# Fitting a minibinder to a SocA-like Panacea domain

The surface this binder covers combines patches of helix, short stretches of strand and several loops, with aliphatic and aromatic side chains lying among polar and charged ones. It belongs to a bacterial target, the antitoxin SocA-like Panacea domain-containing protein.

Target sequence: MNEVYDPRCIANLMLDESARIGQPLTNLALQKLLYFAHAMFLIEQGRPLVSGYFEAWEFGPVHPAAYQSFKSAGAAPITFRATKLNVVKGTREPIASPTDPEIVRHISRIIQSYGRMTPGRLVDISHAKGAPWHFVVDKGRTSLAFGMRIPDEVIRERFKHHKVSVGSQPSAGEPSEDAPFA

Starting minibinder, 91 residues: MEEIIQILKNAGLTNNEELKKVKELLKAIEEVDKKPPNEDGSPSDEQKQKYAEIGNGVYKEGYDIIADVILQDRIKDEDIDVFSKIFRKLL

In silico complex, binder last:
């Protein structure tokens, strides 16, 4: 069986790769990149990259538990790495880096392709009409029982609706932080 | 509360001190839940403020414990929505 990664493991790798190219990441930008890495892996490899779940927040898809891990950075670039809790001992431990070259190459490609985009640009792409975030938000506004989770099936089916616009000003501006819909 | 605690125990959260912190968090959330919401059922401004205080303040460790259990892939997919509702209030 293929491994599903702790999203903090992937996030730490993204932070390392982004630091290597001189691009600081805020928590907001990190979440969009994590979503794209997961979505593209799901489509290309037919299996999820990270555990947990994504939700539709005001400024696009977010992995809420991963967001919590970096929330202390606020709006500032993240300068630390996530740790994991040993739930039996109650101590925090380092998270081992992925050793699978396929995973390392996938994350490197994501950072090379999207890592220099501004947060507002990433938000615009994530909000694309018909894409997973937009579909969920549209359904959630018309059905209270639907919720704001973005299931992997929705991502698989609707990721194709994402489009990249070169040179456009972001319609959402340049947000510094994200929040869930009420 | 007891359903949430049992799900976490089944996922391997057996440390009594950590379970106590989660219970304290859940009790704090319940007290905010009792306050009157807006007419449309959404959280009032007071409730939003208090949920944020819980998520960022004195109960943050309980929240971090739950997040760590979820991120280590220890929660069944059928149980995730219970925790999604909690996180939506606190984040």
């Amino acid at each position: 069986m293929n491994e599903v990664y702790d999203p903090r493991c992937i996030a730490n790798l993204m932070l390392d790769e982004s630091a290597r190219i001189g691009q600081p990441l805020t928590n907001l930008a990190l979440q969009k990149l994590l979503y794209f890495a997961h979505a593209m892996f799901l489509i290309e490899q037919g299996r999820p990259l990270v555990s947990g779940y994504f939700e539709a927040w005001e400024f696009g898809p977010v992995h809420p538990a991963a967001y919590q891990s970096f929330k202390s950075a606020g709006a500032a670039p993240i300068t630390f790495r996530a740790t994991k809790l040993n739930v039996v001992k109650g101590t925090r431990e380092p998270i081992a880096s992925p050793t699978d070259p396929e995973i390392v190459r996938h994350i490197s490609r994501i950072i090379q392709s999207y890592g220099r985009m501004t947060p507002g640009r990433l938000v615009d792409i994530s909000h694309a009409k018909g894409a997973p975030w937009h579909f969920v938000v549209d359904k959630g506004r018309t059905s209270l029982a639907f919720g704001m989770r973005i299931p992997d099936e929705v991502i698989r089916e609707r990721f194709k609706h994402h489009k990249v616009s070169v040179g456009s000003q972001p319609s959402a501006g340049e947000p510094s932080e994200d929040a869930p819909f009420a | 509360m007891e359903e949430i605690i049992q799900i976490l125990k089944n996922a391997g959260l057996t440390n009594n001190e950590e379970l106590k912190k989660v219970k304290e968090l859940l009790k704090a959330i319940e007290e905010v839940d009792k306050k009157p919401p807006n007419e449309d059922g959404s959280p009032s401004d007071e409730q939003k403020q208090k949920y944020a205080e819980i998520g960022n303040g004195v109960y943050k460790e309980g929240y971090d414990i739950i997040a760590d259990v979820i991120l280590q892939d220890r929660i069944k997919d059928e149980d995730i929505d219970v925790f999604s509702k909690i996180f939506r209030k606190l984040l």

All structures and effects on binding described here are predicted by computation, and none is measured. Each variant makes one replacement in the running best and is compared with it.

## Y63L

Q: What happens when Y63L puts leucine in place of tyrosine in helix 4 of the starting design?

A: The result is a large predicted gain. The starting design cannot be placed reliably on the target, whereas the variant settles with L63 against target Q68. A smaller, nonpolar side chain may let this helix seat more easily. Y63L is carried forward in the new running best.

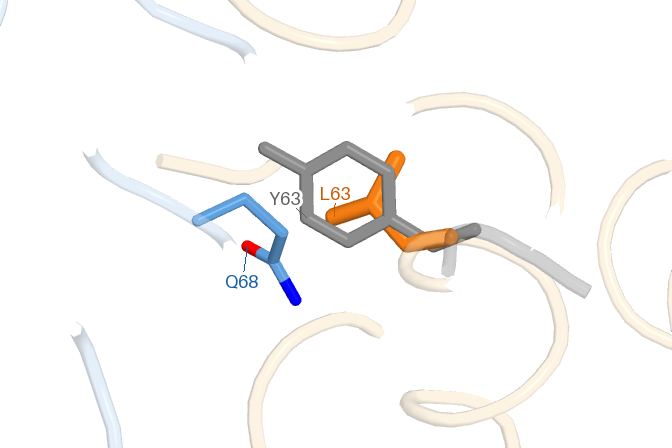
Y63L beside target Q68, with the old side chain in gray, the new one in orange and the target in blue. Throughout, dashed lines are the polar contacts of just the one model drawn; the text follows the consensus of the predictions, so the two can differ.

## R74Y

Q: How does R74Y, in the binder loop after helix 4, affect the design?

A: It is predicted to be deleterious. R74 rests against target V87, but tyrosine finds no lasting partner. Binder I70, L71 and D73 also lose contact with target A65, A66 and S51, respectively. Arginine's flexible chain may reach where a rigid ring cannot, and R74 stays.

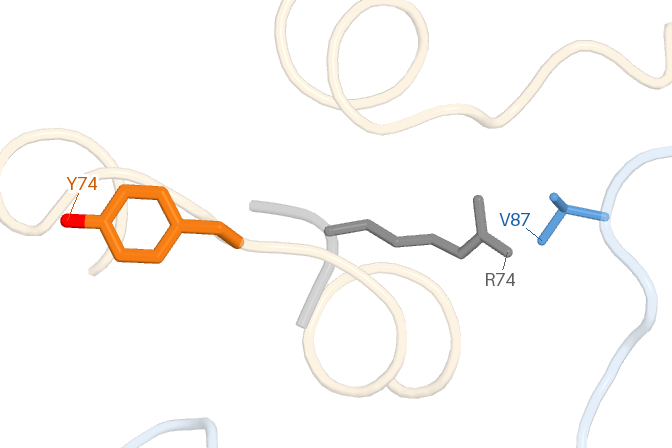
R74Y shown with target V87.

## K60L

Q: K60L removes a positive charge from binder helix 4. What follows?

A: A large predicted loss follows, so K60 is retained. Lysine and leucine each only graze target Q68, and the contacts do not explain the difference.

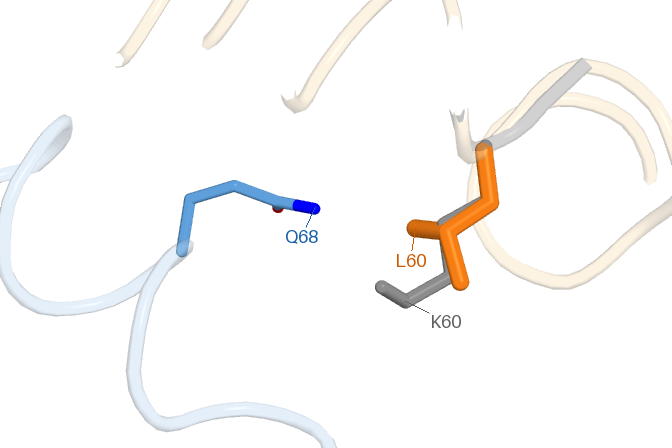
K60L shown with target Q68.

## N15P

Q: What does N15P do in the loop near the binder's N terminus?

A: It brings a predicted loss. N15 forms a backbone-to-backbone hydrogen bond with target V87, hydrogen bonds to the backbone of V88 and K89, and lies against V88 and G90. Proline touches target V87 and V88 but makes none of those bonds, plausibly because it lacks both a backbone NH and a polar side chain. Contacts from binder E18 to target G90 and binder R88 to target M148 also disappear. N15 stays.

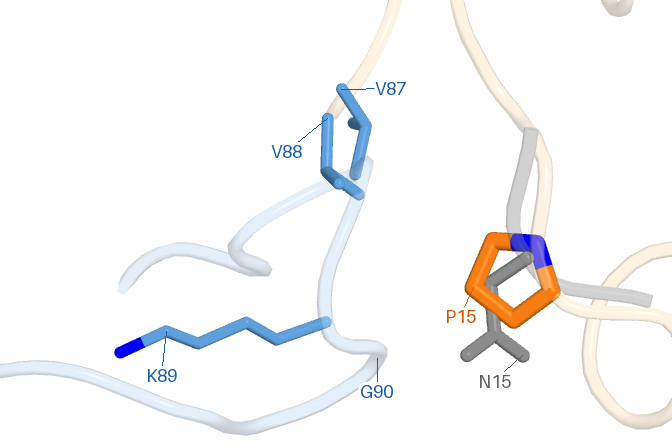
N15P with target V87, V88, K89 and G90.

## L71Y

Q: How does binder helix 4 respond to the aromatic ring of L71Y?

A: The replacement is predicted to be strongly deleterious. L71 nestles among target P7, R8, A65 and A66, while its backbone hydrogen bonds to target S51. With tyrosine, the binder no longer has a dependable modelled position. The ring is probably too bulky for this space, and the running best is unchanged.

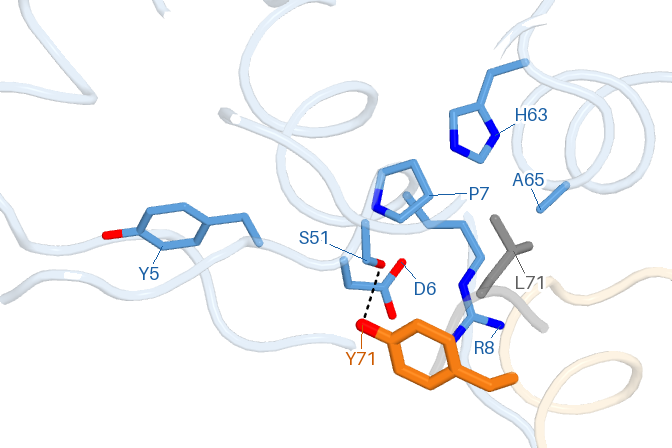
L71Y among target residues including P7, R8, S51 and A65.

## Q72D

Q: Q72D puts a shorter, acidic side chain in binder helix 4. How does it fare?

A: The outcome is a predicted loss. Q72 hydrogen bonds to the backbone of target L85, whereas aspartate, perhaps too short and unable to donate that bond, only brushes target K84. Binder L13, T14 and N15 lose packing or backbone bonds with target V87. New contacts from binder E18, D77 and L90 to target V87, R149 and K71, respectively, apparently do not compensate. Q72 is kept.

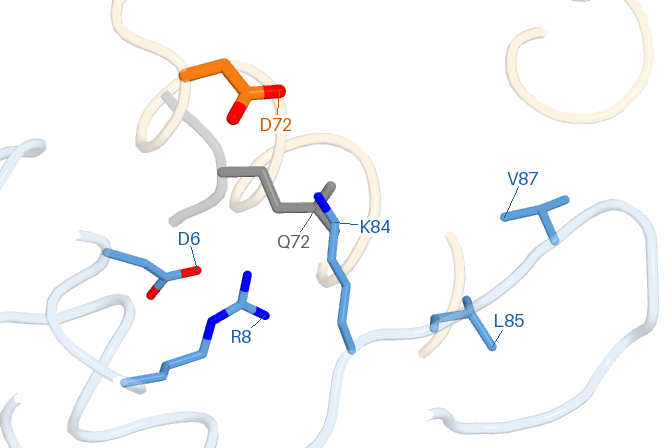
Q72D with target D6, R8, K84, L85 and V87.

## L13S

Q: What comes of L13S, which makes a binder loop residue small and polar?

A: It is predicted to be deleterious. L13 leans on target V87, while serine has no persistent contact. The backbone bonds from binder T14 and N15 to target V87 vanish, as does the bond from N15 to target K89, although binder L91 gains contact with target Q68. Leucine's nonpolar packing may hold the loop in register, and it stays.

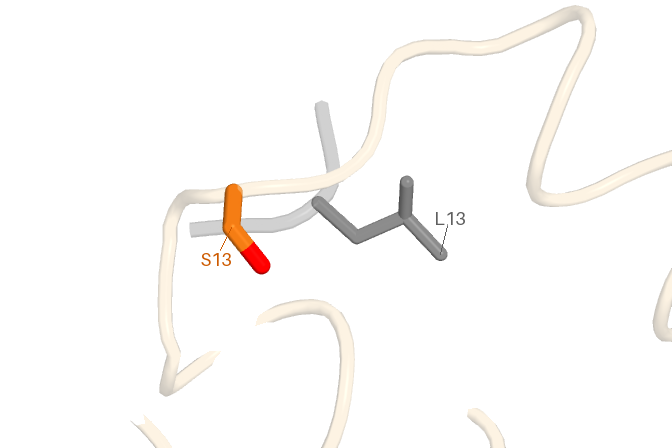
L13S, with the old binder laid onto the new pose and no target residue near enough to draw.

## G12L

Q: G12L adds a side chain to the same binder loop. What is the effect?

A: There is a predicted loss, and G12 remains. Either residue only skims target V87 and V88, but with leucine the backbone bond between binder T14 and target V87 is absent. Glycine may permit a loop shape that supports this bond.

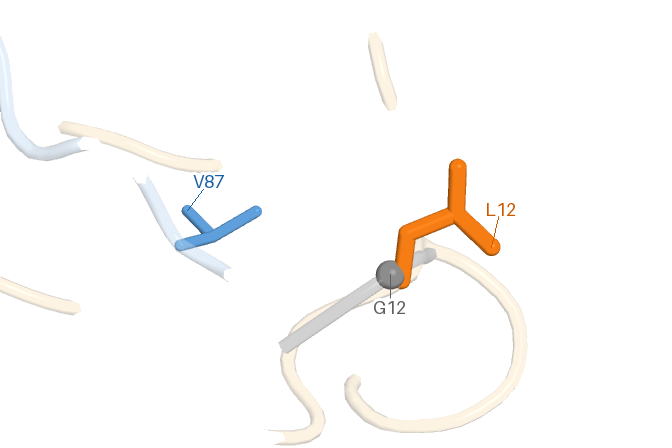
G12L shown with target V87.

## N15D

Q: How does N15D, a similar shape with a negative charge, perform in this loop?

A: Aspartate is predicted to be deleterious. It keeps the contact with target G90 but gives up asparagine's hydrogen bonds to the backbone of target V87, V88 and K89. Binder T14 loses its bond to V87 too. Together with N15P, this suggests that the side-chain amide matters as a hydrogen bond donor. N15 is retained.

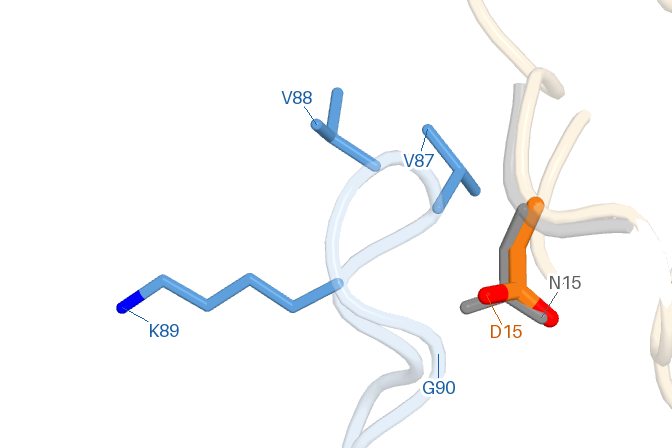
N15D with target V87, V88, K89 and G90.

## I70L

Q: I70L moves the branch point of a side chain in binder helix 4. What results?

A: The design takes a large predicted loss. I70 sits against target A65, whereas leucine meets target Y53 instead, and binder L71 loses target A66. Isoleucine's shape may seat the helix in a way that similar hydrophobicity alone cannot. The running best keeps I70.

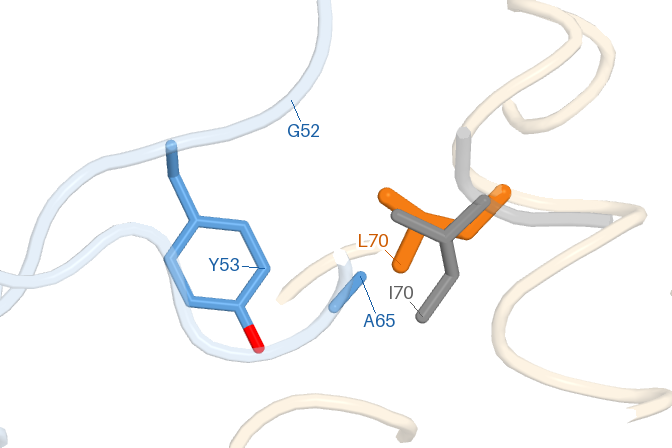
I70L with target G52, Y53 and A65.

## L71A

Q: What happens when L71A trims this helix 4 side chain to a methyl group?

A: The replacement is predicted to be beneficial. Alanine preserves the contacts with target P7 and R8 and the backbone hydrogen bond to target S51. It no longer reaches target A65 or A66, and binder F87 also parts from A65. Since alanine ranks above leucine and tyrosine far below it, the likely explanation is a cramped site where fit matters more than extra contact. L71A joins Y63L in the running best.

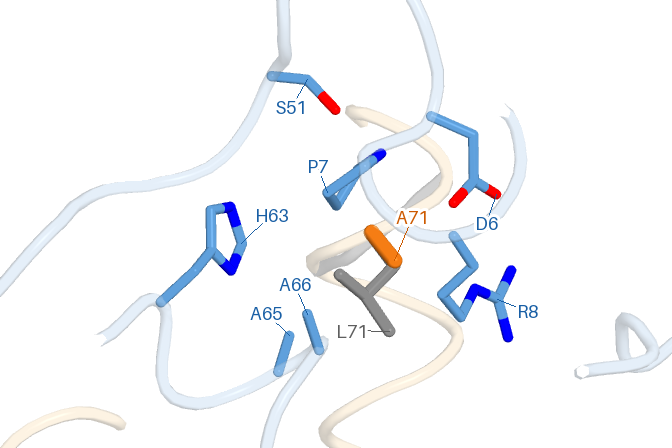
L71A among target residues including P7, R8, S51, A65 and A66.

## D64L

Q: How does the design fare when D64L makes an acidic position in helix 4 nonpolar?

A: It suffers a large predicted loss. Binder D64 hydrogen bonds to target Q68, which a leucine side chain cannot do, and the variant has no reliable placement. That polar link may help locate the helix. D64 stays.

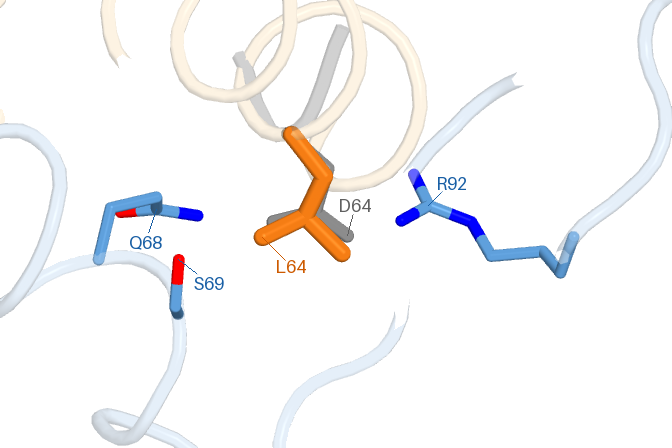
D64L laid onto the earlier design's pose, with target Q68, S69 and R92.

## K48I

Q: What is the effect of K48I in binder helix 3?

A: It is predicted to be strongly deleterious and is not adopted. K48 makes no consistent contact with the target, yet with isoleucine the complex can no longer be modelled with confidence. Interface contacts offer no explanation.

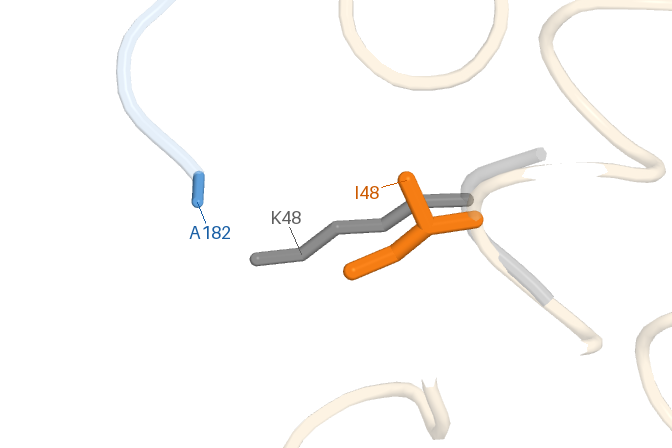
K48I laid onto the earlier design's pose, with target A182.

## D81E

Q: D81E lengthens an acidic side chain in binder helix 5. What follows?

A: A large predicted loss results. D81 forms a salt bridge with target R149, while glutamate holds no stable contact. The bridge from binder D77 to R149 also goes, along with contacts from binder D68 to target K84 and binder F87 to target Q68. The pairing seems to depend on reach as well as charge, and D81 is kept.

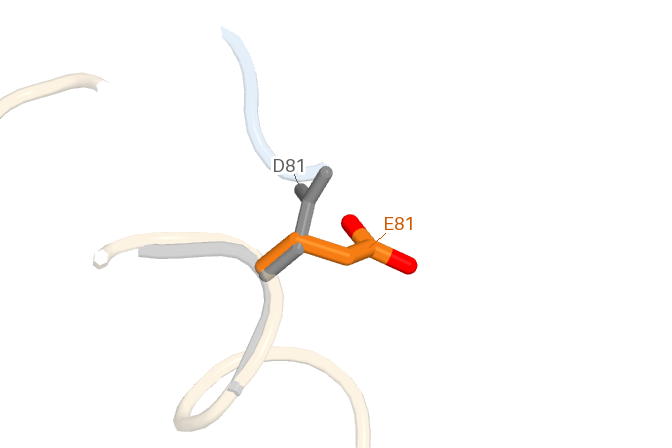
D81E, with the old binder laid onto the new pose and no target residue near enough to draw.

## L63Y

Q: With A71 now in the binder, what does restoring tyrosine through L63Y do?

A: The reversal gives a large predicted loss. Both residues lie against target Q68, but with tyrosine, binder T14 and R74 lose their links to target V87, and binder D68 loses target K84. The larger ring may shift how the whole binder sits, which would also fit the Y63L result. L63 stays.

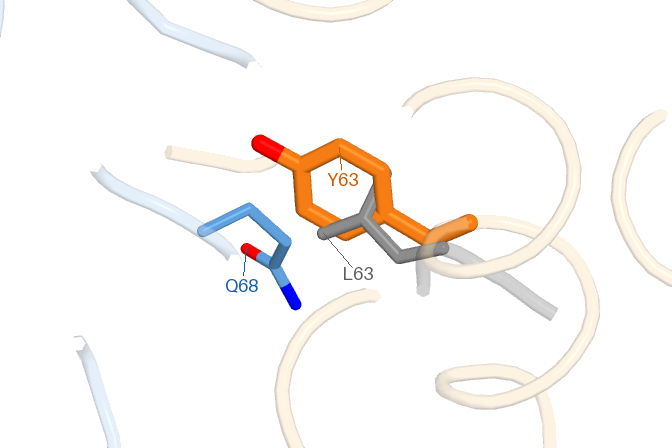
L63Y shown with target Q68.

## R88W

Q: How does R88W, a large aromatic replacement in binder helix 5, compare with the running best?

A: It is predicted to be neutral. Arginine's salt bridge with target E55 gives way to tryptophan packing against target W57, F146 and G147. Binder K85 gains hydrogen bonds to the backbone of target L144 and F146 and touches G147. Meanwhile, binder T14, D68 and S84 lose contacts with target V87, K84 and Y53, respectively. The changes appear to cancel, and R88 remains.

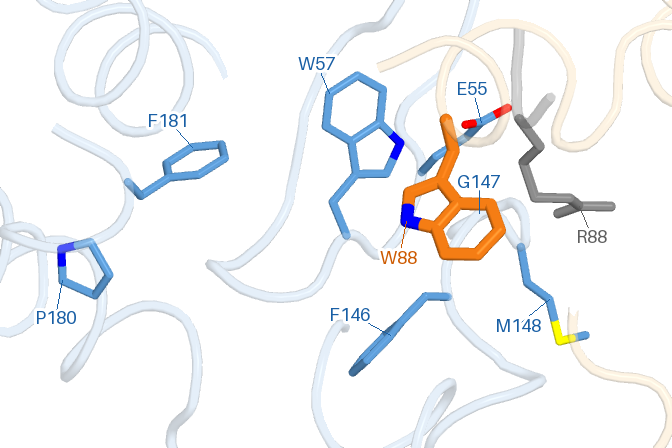
R88W among target residues including E55, W57, F146 and G147.

## D73G

Q: What happens when D73G removes a side chain from the binder loop after helix 4?

A: The design shows a predicted gain. D73 rests against target S51, whereas glycine hardly reaches it, so added contact is not the explanation. Glycine may ease the turn out of the helix. D73G is carried forward.

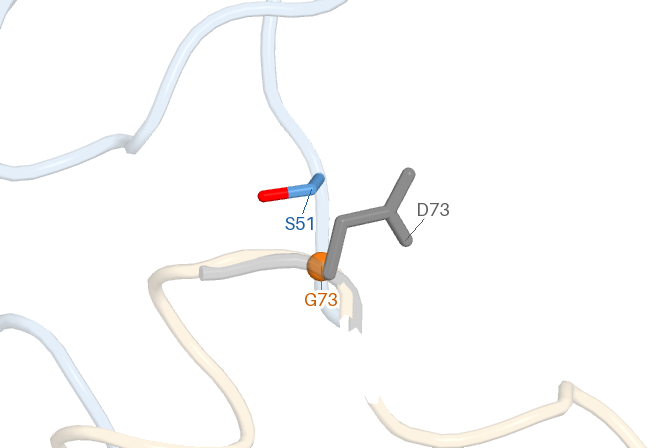
D73G shown with target S51.

## Y63L/L71A/D73G

The best design overall carries Y63L/L71A/D73G. It shows a large predicted gain over the start and has a confidently modelled interface.

Final sequence: MEEIIQILKNAGLTNNEELKKVKELLKAIEEVDKKPPNEDGSPSDEQKQKYAEIGNGVYKEGLDIIADVIAQGRIKDEDIDVFSKIFRKLL

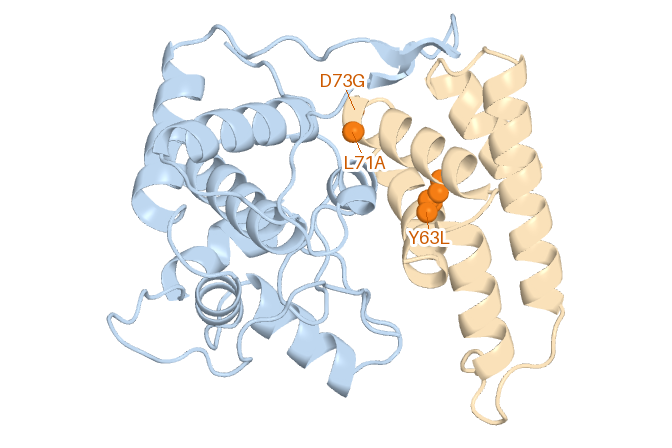
The whole final complex, with the target pale blue, the binder pale orange and side chains that differ from the start as orange spheres.

## What this target wants from a binder

The predictions favor an interface centered on a closely fitted helix 4. Binder L63 and D64 offer target Q68 an aliphatic surface and a hydrogen bond, I70 meets target Y53 and A65, and a small A71 fits beside target P7 and R8. Binder Q72 bonds to the backbone of target L85. Binder D68, which no variant changes, forms salt bridges with target R8 and R92.

Around target V87 to G90, they favor a binder loop with flexible G12, nonpolar L13, backbone pairing through T14 and the amide of N15, assisted by R74 against target V87. Glycine is preferred to aspartate at binder position 73. In helix 5, aspartates D77 and D81 pair with target R149, while position 88 accepts arginine or tryptophan.

The predictions argue against tyrosine at binder positions 63, 71 and 74, against removing the hydrogen bonding groups of N15, D64 or Q72, and against the nonpolar replacements K48I and K60L. Even I70L and D81E bring large predicted losses, so side-chain shape and length deserve as much attention as chemical class.